# A nanobody against a HEAT repeat protein

The target is a HEAT repeat domain-containing protein from Odoribacteraceae.

Target sequence: MTTMENKEDILKKLGSEEIQLRQEALAAVKNEGDITIVPALLDILTTAKDHKTTEELVNLLADIKDNAFPQIVIDRIRTTTETIPKSRLLRLCWESALDFSPYIVLFAELTLQEDFIVALEASTAIENIHRIDEEKRTAAIRILKQGSPSEEKQFLIDNALHFLTNYTEED

Starting nanobody, numbered sequentially along the chain: EVQLQASGGGLVQAGGSLRLSCAASRSVSNILMEGWYRQAPGKQRELVASIAQSGNTYYPDSVKGRFAISRDNAENTVYLQMNSLKPEDTAVYYCNTYVAGEGLFWGQGTQVTVSS

Modelled complex:
């Protein structure tokens, strides 16, 4: 049994226009649990044109338990410039049960600097973090306070600041 | 895809109360935020209440303590309870929902008129 050949077949089926083949591939990925396929899954997530494929991939990726997953997602966010692909990647940061707290400063920067939908996803990621290192909490607050957000984003900034300033370590 | 129906507006005397409803056409998962906005003649649309995915609510100072936003997932409906209404609250009220993976959806407006 060769993992590379199985992986290539899975990726080919995930790219298929035929829903049955995509469903077979998604089931195979769930059973294999191989973290090395994640970068290719993110490629498909960021380029997919249909809602059904994107929802299936988000659900699959959000269930990953390997602690290497957060960094892989974050690395992709840093190199993604388009609004919709970036918002899909950020959705993983709050849908996943894994720890994204190390990246809260990045989320604060994105909330302040990006278009509304990306900012909304990033602020949601902040508000879903359970444990926050004090230095990172302070840095995120400083970043959010320094900006001059558009009127449409002001409440996102206010909500994130409210969450961060009322945060306690037991949370 | 998601259609929002705002209702509950009307004419009310200052000091009175109204409850606005925003019903979604289907059950919606993965809501990032829901909000109520208002627009008075000649003014820009402004946010008056929001409820985030986390459950956090936000109100600008002009309505804080008088307005309350809530959600009933069983009815796919978001409410705005407006108390101690003032003539300055007169506006068309709009609801919206931001849905992950689907985008932003707006309801049609419902008129609220507060007489002195």
């Amino acid at each position: 049994m060769t993992t590379m050949e199985n992986k290539e077949d899975i990726l080919k089926k995930l790219g298929s226009e035929e829903i049955q083949l995509r469903q077979e591939a998604l089931a195979a990925v769930k059973n294999e649990g191989d973290i090395t396929i994640v970068p290719a899954l993110l490629d498909i997530l960021t380029t997919a044109k249909d809602h059904k494929t994107t929802e299936e991939l988000v659900n699959l990726l959000a269930d990953i338990k390997d602690n290497a997953f957060p960094q892989i997602v974050i690395d992709r966010i840093r190199t993604t410039t388009e609004t919709i692909p970036k918002s899909r990647l950020l959705r993983l940061c709050w849908e996943s049960a894994l720890d994204f707290s190390p990246y809260i400063v990045l989320f604060a920067e994105l909330t302040l600097q990006e278009d509304f939908i990306v900012a909304l996803e990033a602020s949601t990621a902040i508000e879903n973090i359970h444990r926050i290192d004090e230095e990172k909490r302070t840095a995120a607050i400083r970043i959010l306070k320094q900006g001059s957000p558009s009127e449409e984003k002001q409440f996102l900034i206010d909500n994130a600041l409210h969450f961060l300033t009322n945060y306690t370590e037991e949370d | 895809e998601v259609q929002l129906q705002a209702s509950g507006g009307g004419l009310v005397q200052a000091g009175g109360s109204l409850r606005l409803s925003c019903a979604a056409s289907r059950s919606v998962s993965n809501i990032l935020m829901e909000g109520w906005y208002r627009q008075a003649p000649g003014k820009q649309r402004e946010l008056v209440a929001s409820i985030a995915q986390s459950g956090n609510t936000y109100y600008p100072d002009s309505v804080k303590g008088r307005f309350a936003i809530s959600r009933d997932n069983a009815e796919n409906t978001v409410y705005l309870q407006m108390n101690s209404l003032k003539p300055e609250d007169t506006a068309v009220y709009y609801c919206n929902t931001y849905v992950a993976g689907e985008g932003l959806f707006w309801g049609q407006g419902t008129q609220v008129t507060v007489s002195s």

All structures and changes in binding described here come from computation, not experiment.

## CDR3 and the flanking loops

The first variant, Tyr58→Arg with Ala100→Gly, is predicted to destabilize the complex relative to the starting nanobody, our reference. In CDR2, Tyr58 lies against the target's Phe155 and Asp158; arginine forms a salt bridge to Asp158 but leaves Phe155. In CDR3, Ala100 rests on the target's Arg91 and Trp94, whereas glycine only grazes Arg91 and Glu121. The salt bridge seemingly cannot repay the lost packing.

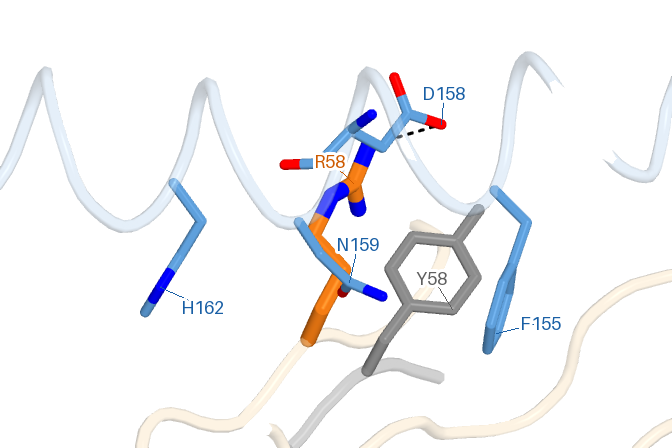
Tyr58→Arg near Phe155 and Asp158, with the old side chain gray, the new one orange and target residues blue. Each close-up shows one of several predicted models, with close polar atoms joined by dashes; the discussion ignores those that don't recur across predictions.

Ser54→Asp with Ala100→Thr is predicted to be very damaging, and no reliable binding arrangement emerges. Ser54 in CDR2 hydrogen-bonds to the target's Glu127, which could repel an aspartate. Threonine's branch may also crowd the target's Trp94.

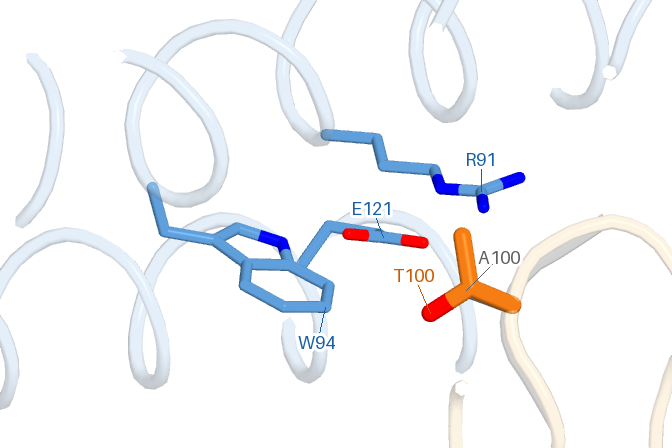
Ala100→Thr overlaid on the reference pose, near target Arg91, Trp94 and Glu121.

Combining Leu32→Trp, Ser54→Lys and Ala100→Asp is predicted to destabilize the complex severely. Leu32 in CDR1 nestles among the target's Trp94, Leu120, Glu121 and Thr124, where tryptophan may not fit, and Asp100 would bring negative charge near Glu121. Without a dependable model, any benefit of Lys54 near the target's Glu127 stays hidden.

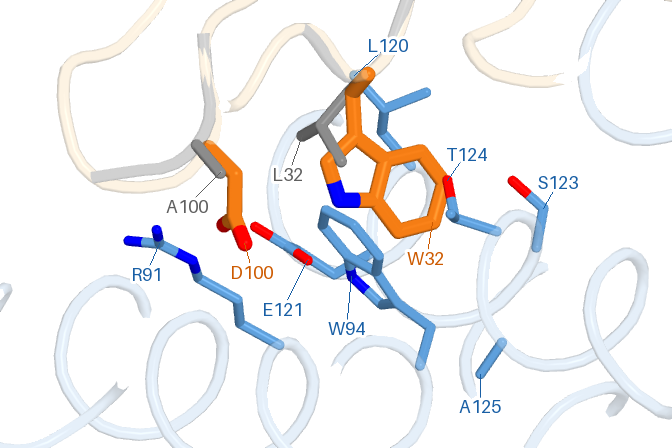
Leu32→Trp and Ala100→Asp overlaid on the reference pose, around target Trp94, Leu120 and Glu121.

For Asn30→Ser, Leu32→Phe and Tyr98→Ile, the prediction is heavy damage, with the nanobody's placement uncertain. Asn30 in CDR1 hardly reaches the target, but Tyr98 in CDR3 covers its hydrophobic Phe116, Ile117 and Leu120. Reshaping both Leu32 and Tyr98 plausibly disrupts the central packing.

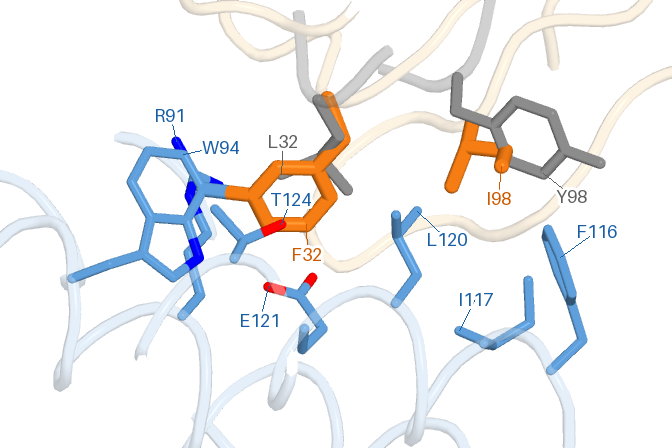
Leu32→Phe and Tyr98→Ile near target Trp94, Phe116, Ile117 and Leu120.

Tyr58→Asn with Tyr98→Ile is predicted to be strongly destabilizing and yields no convincing pose. Two rings disappear together, one from the target's Phe155 and one from the patch around its Ile117, so their effects cannot be separated.

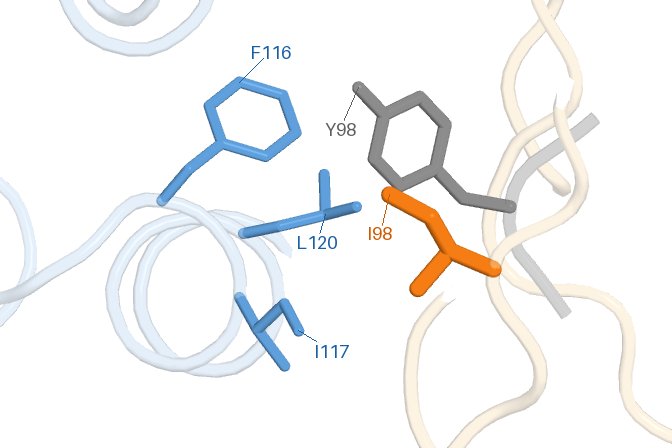
Tyr98→Ile beside target Phe116, Ile117 and Leu120.

Asn56→Ser with Ala100→Val is predicted to do serious damage, leaving the binding geometry unresolved. Asn56 in CDR2 hydrogen-bonds to the target's Glu127, which serine may be too short to reach. Valine branches like threonine and could likewise crowd position 100.

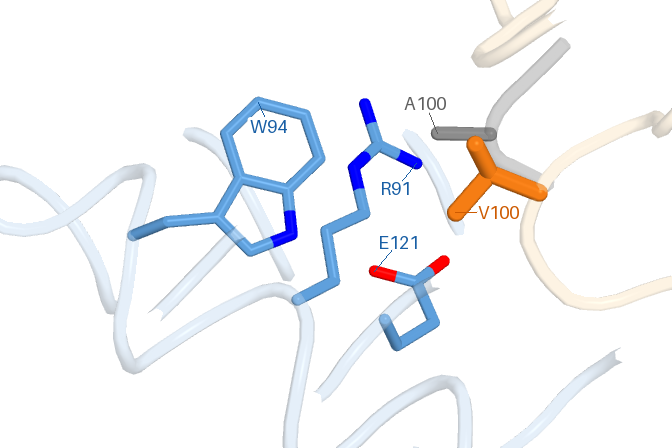
Ala100→Val near target Arg91, Trp94 and Glu121.

Pairing Tyr58→Asn with Gly101→Leu is predicted to destabilize the complex greatly, again without a trustworthy model. Gly101 in CDR3 hydrogen-bonds through its backbone to the target's His51. A side chain here might collide with the target or restrict the loop's conformation.

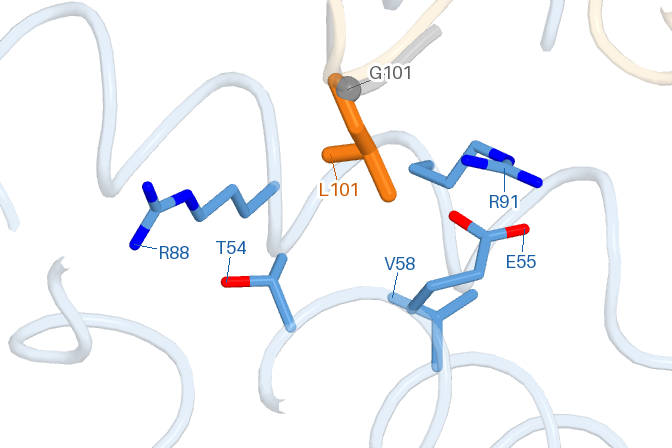
Gly101→Leu near target Thr54, Glu55, Arg88 and Arg91.

Asn30→Phe, Tyr58→Trp and Tyr98→Leu together are predicted to be highly damaging, and the nanobody finds no clear position. Phe30 would put a nonpolar ring near the target's charged Glu55, Arg91 and Glu95, while Trp58 adds bulk by its Phe155. Leu98 remains hydrophobic but lacks tyrosine's reach.

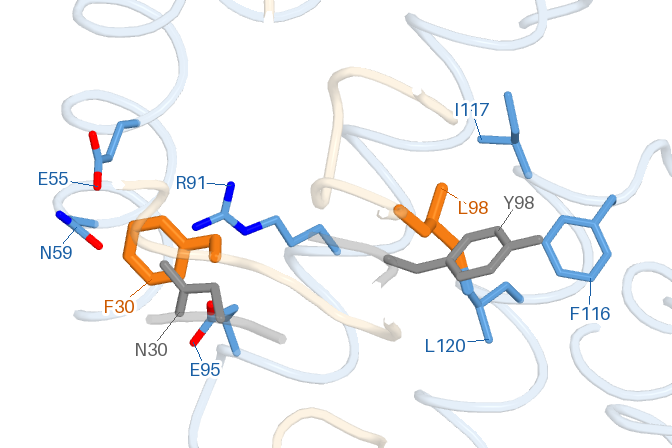
Tyr98→Leu and Asn30→Phe with target residues including Glu55, Arg91, Phe116 and Leu120.

With Met33→Phe, Tyr98→Phe and Glu102→Tyr, severe destabilization is predicted. In the reference, Met33 in CDR1 touches the target's Phe155, and Glu102 in CDR3 touches its His51. The new rings may be too bulky, or Tyr98's hydroxyl may matter; no reliable structure is available to decide.

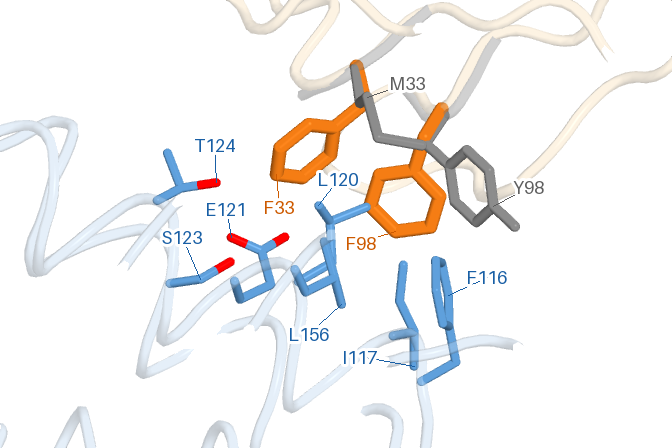
Tyr98→Phe and Met33→Phe overlaid on the reference pose, near target Phe116, Leu120 and Leu156.

Met33→Leu with Ala100→Ser is predicted to stabilize the complex. Leu33 keeps the target's Phe155 and also reaches Phe116 and Leu120. Ser100 stays against the target's Arg91 and Trp94, adding a backbone hydrogen bond to Arg91 and a side-chain bond to Glu121. Serine seems small enough to fit while offering a useful hydroxyl, though either mutation could drive the gain. Nearby, Ser54 loses the target's Glu127, while Asn56 and Tyr58 gain bonds to its Asn159 and Glu151, respectively. This becomes the reference.

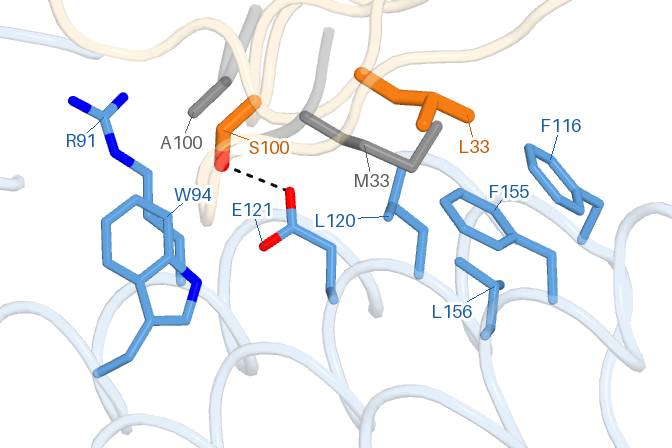
Ala100→Ser and Met33→Leu among target Arg91, Trp94, Phe116, Leu120, Glu121 and Phe155.

## Polar contacts around the target's Glu55 and Glu121

Asn30→Gln with Tyr98→Phe is predicted to be very damaging. In the new reference, Asn30 hydrogen-bonds to the target's Glu55 and Tyr98 to its Glu121. Both bonds vanish, although Gln30 still touches the target's Arg91 and Phe98 meets its Phe116 and Leu120. Framework Tyr37 also loses its bond to the target's Glu152. Chemically modest mutations can apparently be costly when they remove precisely placed donors.

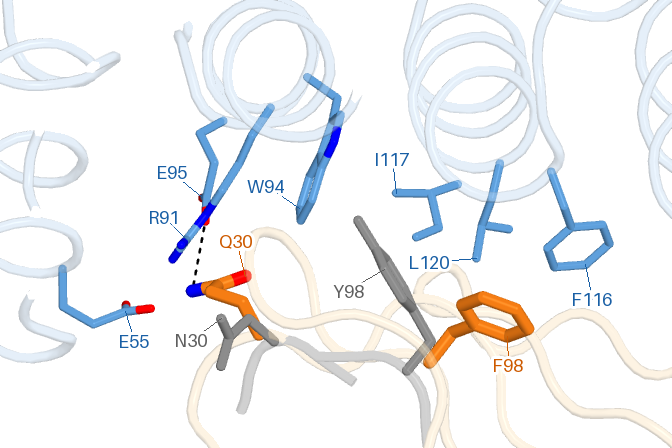
Tyr98→Phe and Asn30→Gln near target Glu55, Arg91, Phe116 and Leu120.

Tyr58→Asn with Glu102→His is predicted to be advantageous. Glu102 sits close to the target's Glu55, a like charge; histidine replaces that repulsion with a hydrogen bond and lies against the target's His51 and Thr54. Asn58 gives up the bond to the target's Glu151 but retains Phe155. Charge relief is the likelier source of the gain, and the earlier Asn58 variants may have suffered from their accompanying mutations. Both changes enter the reference.

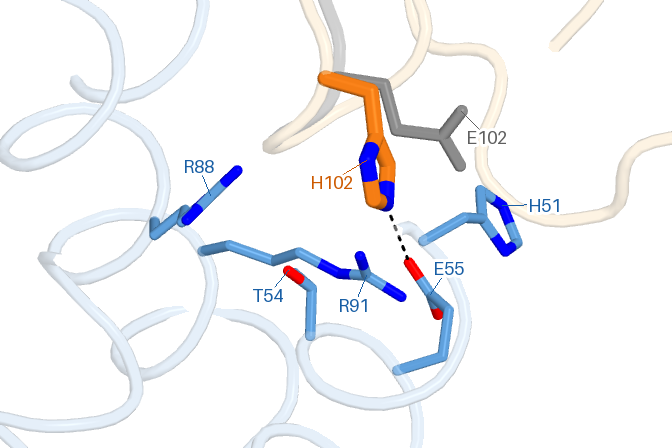
Glu102→His beside target His51, Thr54 and Glu55.

## The central packing and its rim

Leu32→Ile with Gly101→Pro is predicted to destabilize the complex sharply. The nanobody adopts a different pose, in which neither residue keeps a steady hold on the target. Leu32's packing is lost, as is Gly101's backbone bond, which in this reference goes to the target's Arg88. Isoleucine branches closer to the backbone than leucine, and proline stiffens the loop; either could spoil the fit.

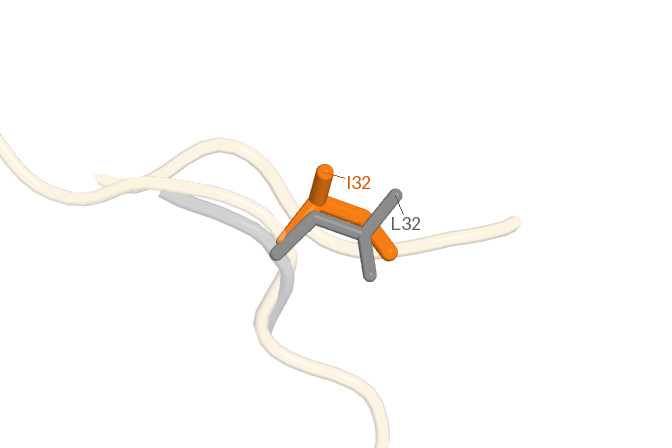
Leu32→Ile with the reference nanobody overlaid on the new pose, and no target residue near enough to draw.

Heavy damage is predicted for Asn30→Ile, Asn56→Arg and Tyr98→Ile. The pose shifts, and Arg56, replacing a residue that only brushes the target's Asn159, reaches its Phe163 and Glu127 backbone. Ile30 trades the target's Glu55 and Arg91 for Trp94, Ile98 retains only Leu120, and Leu33 slips off Phe116 and Leu120. New contacts at the rim apparently cannot replace central ones.

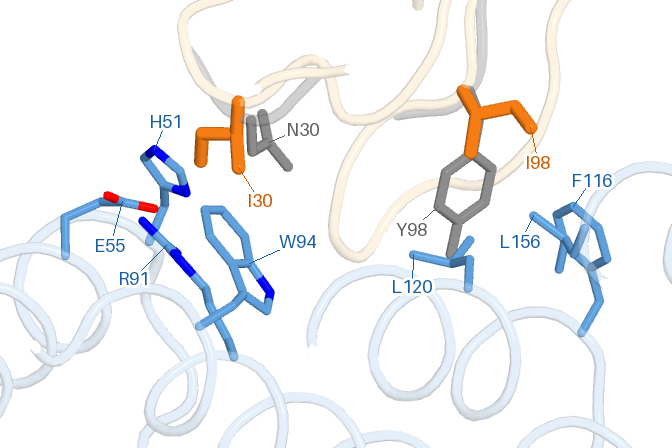
Tyr98→Ile and Asn30→Ile with the reference overlaid on the new pose, near target Glu55, Trp94 and Leu120.

Leu32→Tyr with Asn58→Ser is predicted to be strongly destabilizing, with no credible arrangement. Serine may weaken the contact with the target's Phe155, and tyrosine again puts a ring where leucine appears to fit closely between its Trp94 and Leu120.

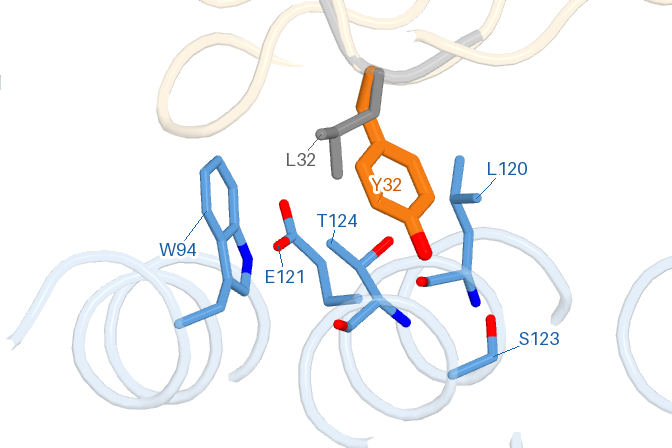
Leu32→Tyr overlaid on the reference pose, among target Trp94, Leu120, Glu121 and Thr124.

Leu32→Phe, Ser100→Asn and Gly101→Phe are together predicted to damage the complex severely, leaving its geometry undetermined. All three enlarge residues that sit close against the target, so crowding is plausible. The bonds from Ser100 and Gly101 to the target's Arg91, Glu121 and Arg88 are also at risk.

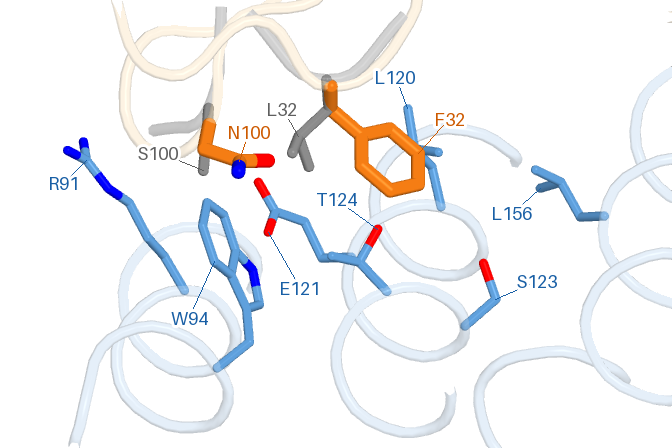
Leu32→Phe and Ser100→Asn overlaid on the reference pose, near target Arg91, Trp94 and Glu121.

Asn30→His, Ala52→Leu and Gln53→Arg are together predicted to stabilize the complex. His30 preserves the bond to the target's Glu55 and the contact with Arg91, while also resting against Glu55. In CDR2, Ala52 makes no lasting contact, but leucine reaches the target's Phe155 and Leu156, plausibly burying more hydrophobic surface. Asn56 regains its bond to the target's Asn159. Neither Gln53 nor Arg53 steadily engages the target, so contacts reveal no role for that mutation. All three are kept.

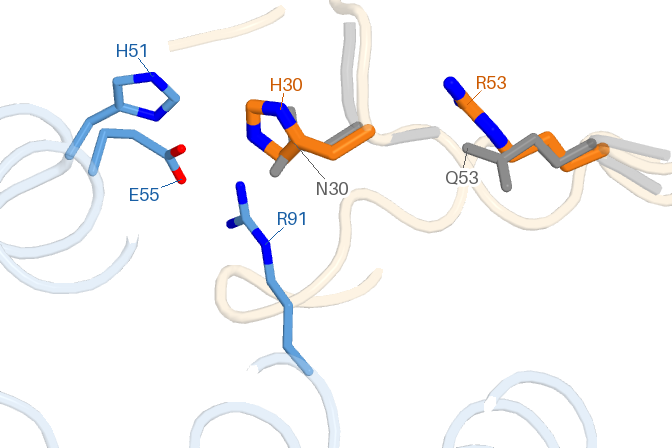
Asn30→His and Gln53→Arg, shown with target His51, Glu55 and Arg91.

## The assembled interface

The best design overall carries Asn30→His, Met33→Leu, Ala52→Leu, Gln53→Arg, Tyr58→Asn, Ala100→Ser and Glu102→His. It is predicted to form a far more stable complex than the starting nanobody, with a confidently modelled interface.

Final sequence: EVQLQASGGGLVQAGGSLRLSCAASRSVSHILLEGWYRQAPGKQRELVASILRSGNTNYPDSVKGRFAISRDNAENTVYLQMNSLKPEDTAVYYCNTYVSGHGLFWGQGTQVTVSS

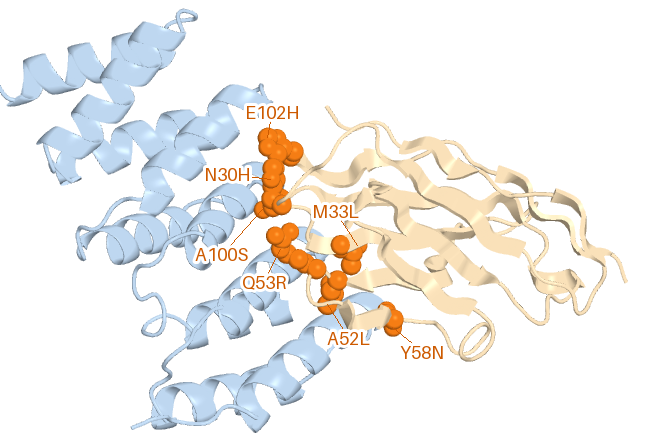
The whole final complex, with the target pale blue, the nanobody pale orange and the mutated side chains as orange spheres.

Because mutations come in groups, each positional preference is an inference. The predictions favor a hydrophobic center built from the nanobody's Leu32 against the target's Trp94 and Leu120, Leu33 against Phe116, and Leu52 against Phe155 and Leu156. Tyrosine suits position 98, where its ring covers the target's Ile117 and Leu120 and its hydroxyl reaches Glu121.

Around that center, the predictions favor well-placed hydrogen-bond donors: histidines at 30 and 102 for the target's Glu55, a small serine at 100 for Glu121, Tyr37 for Glu152 and Asn56 for Asn159. Glycine at 101 appears to let the backbone approach the target's Arg88, while position 58 accepts tyrosine or asparagine against Phe155.

The predictions argue against rings or isoleucine at 32, replacing Tyr98 or Gly101, anything larger than serine at 100, and negative charge beside the target's Glu55.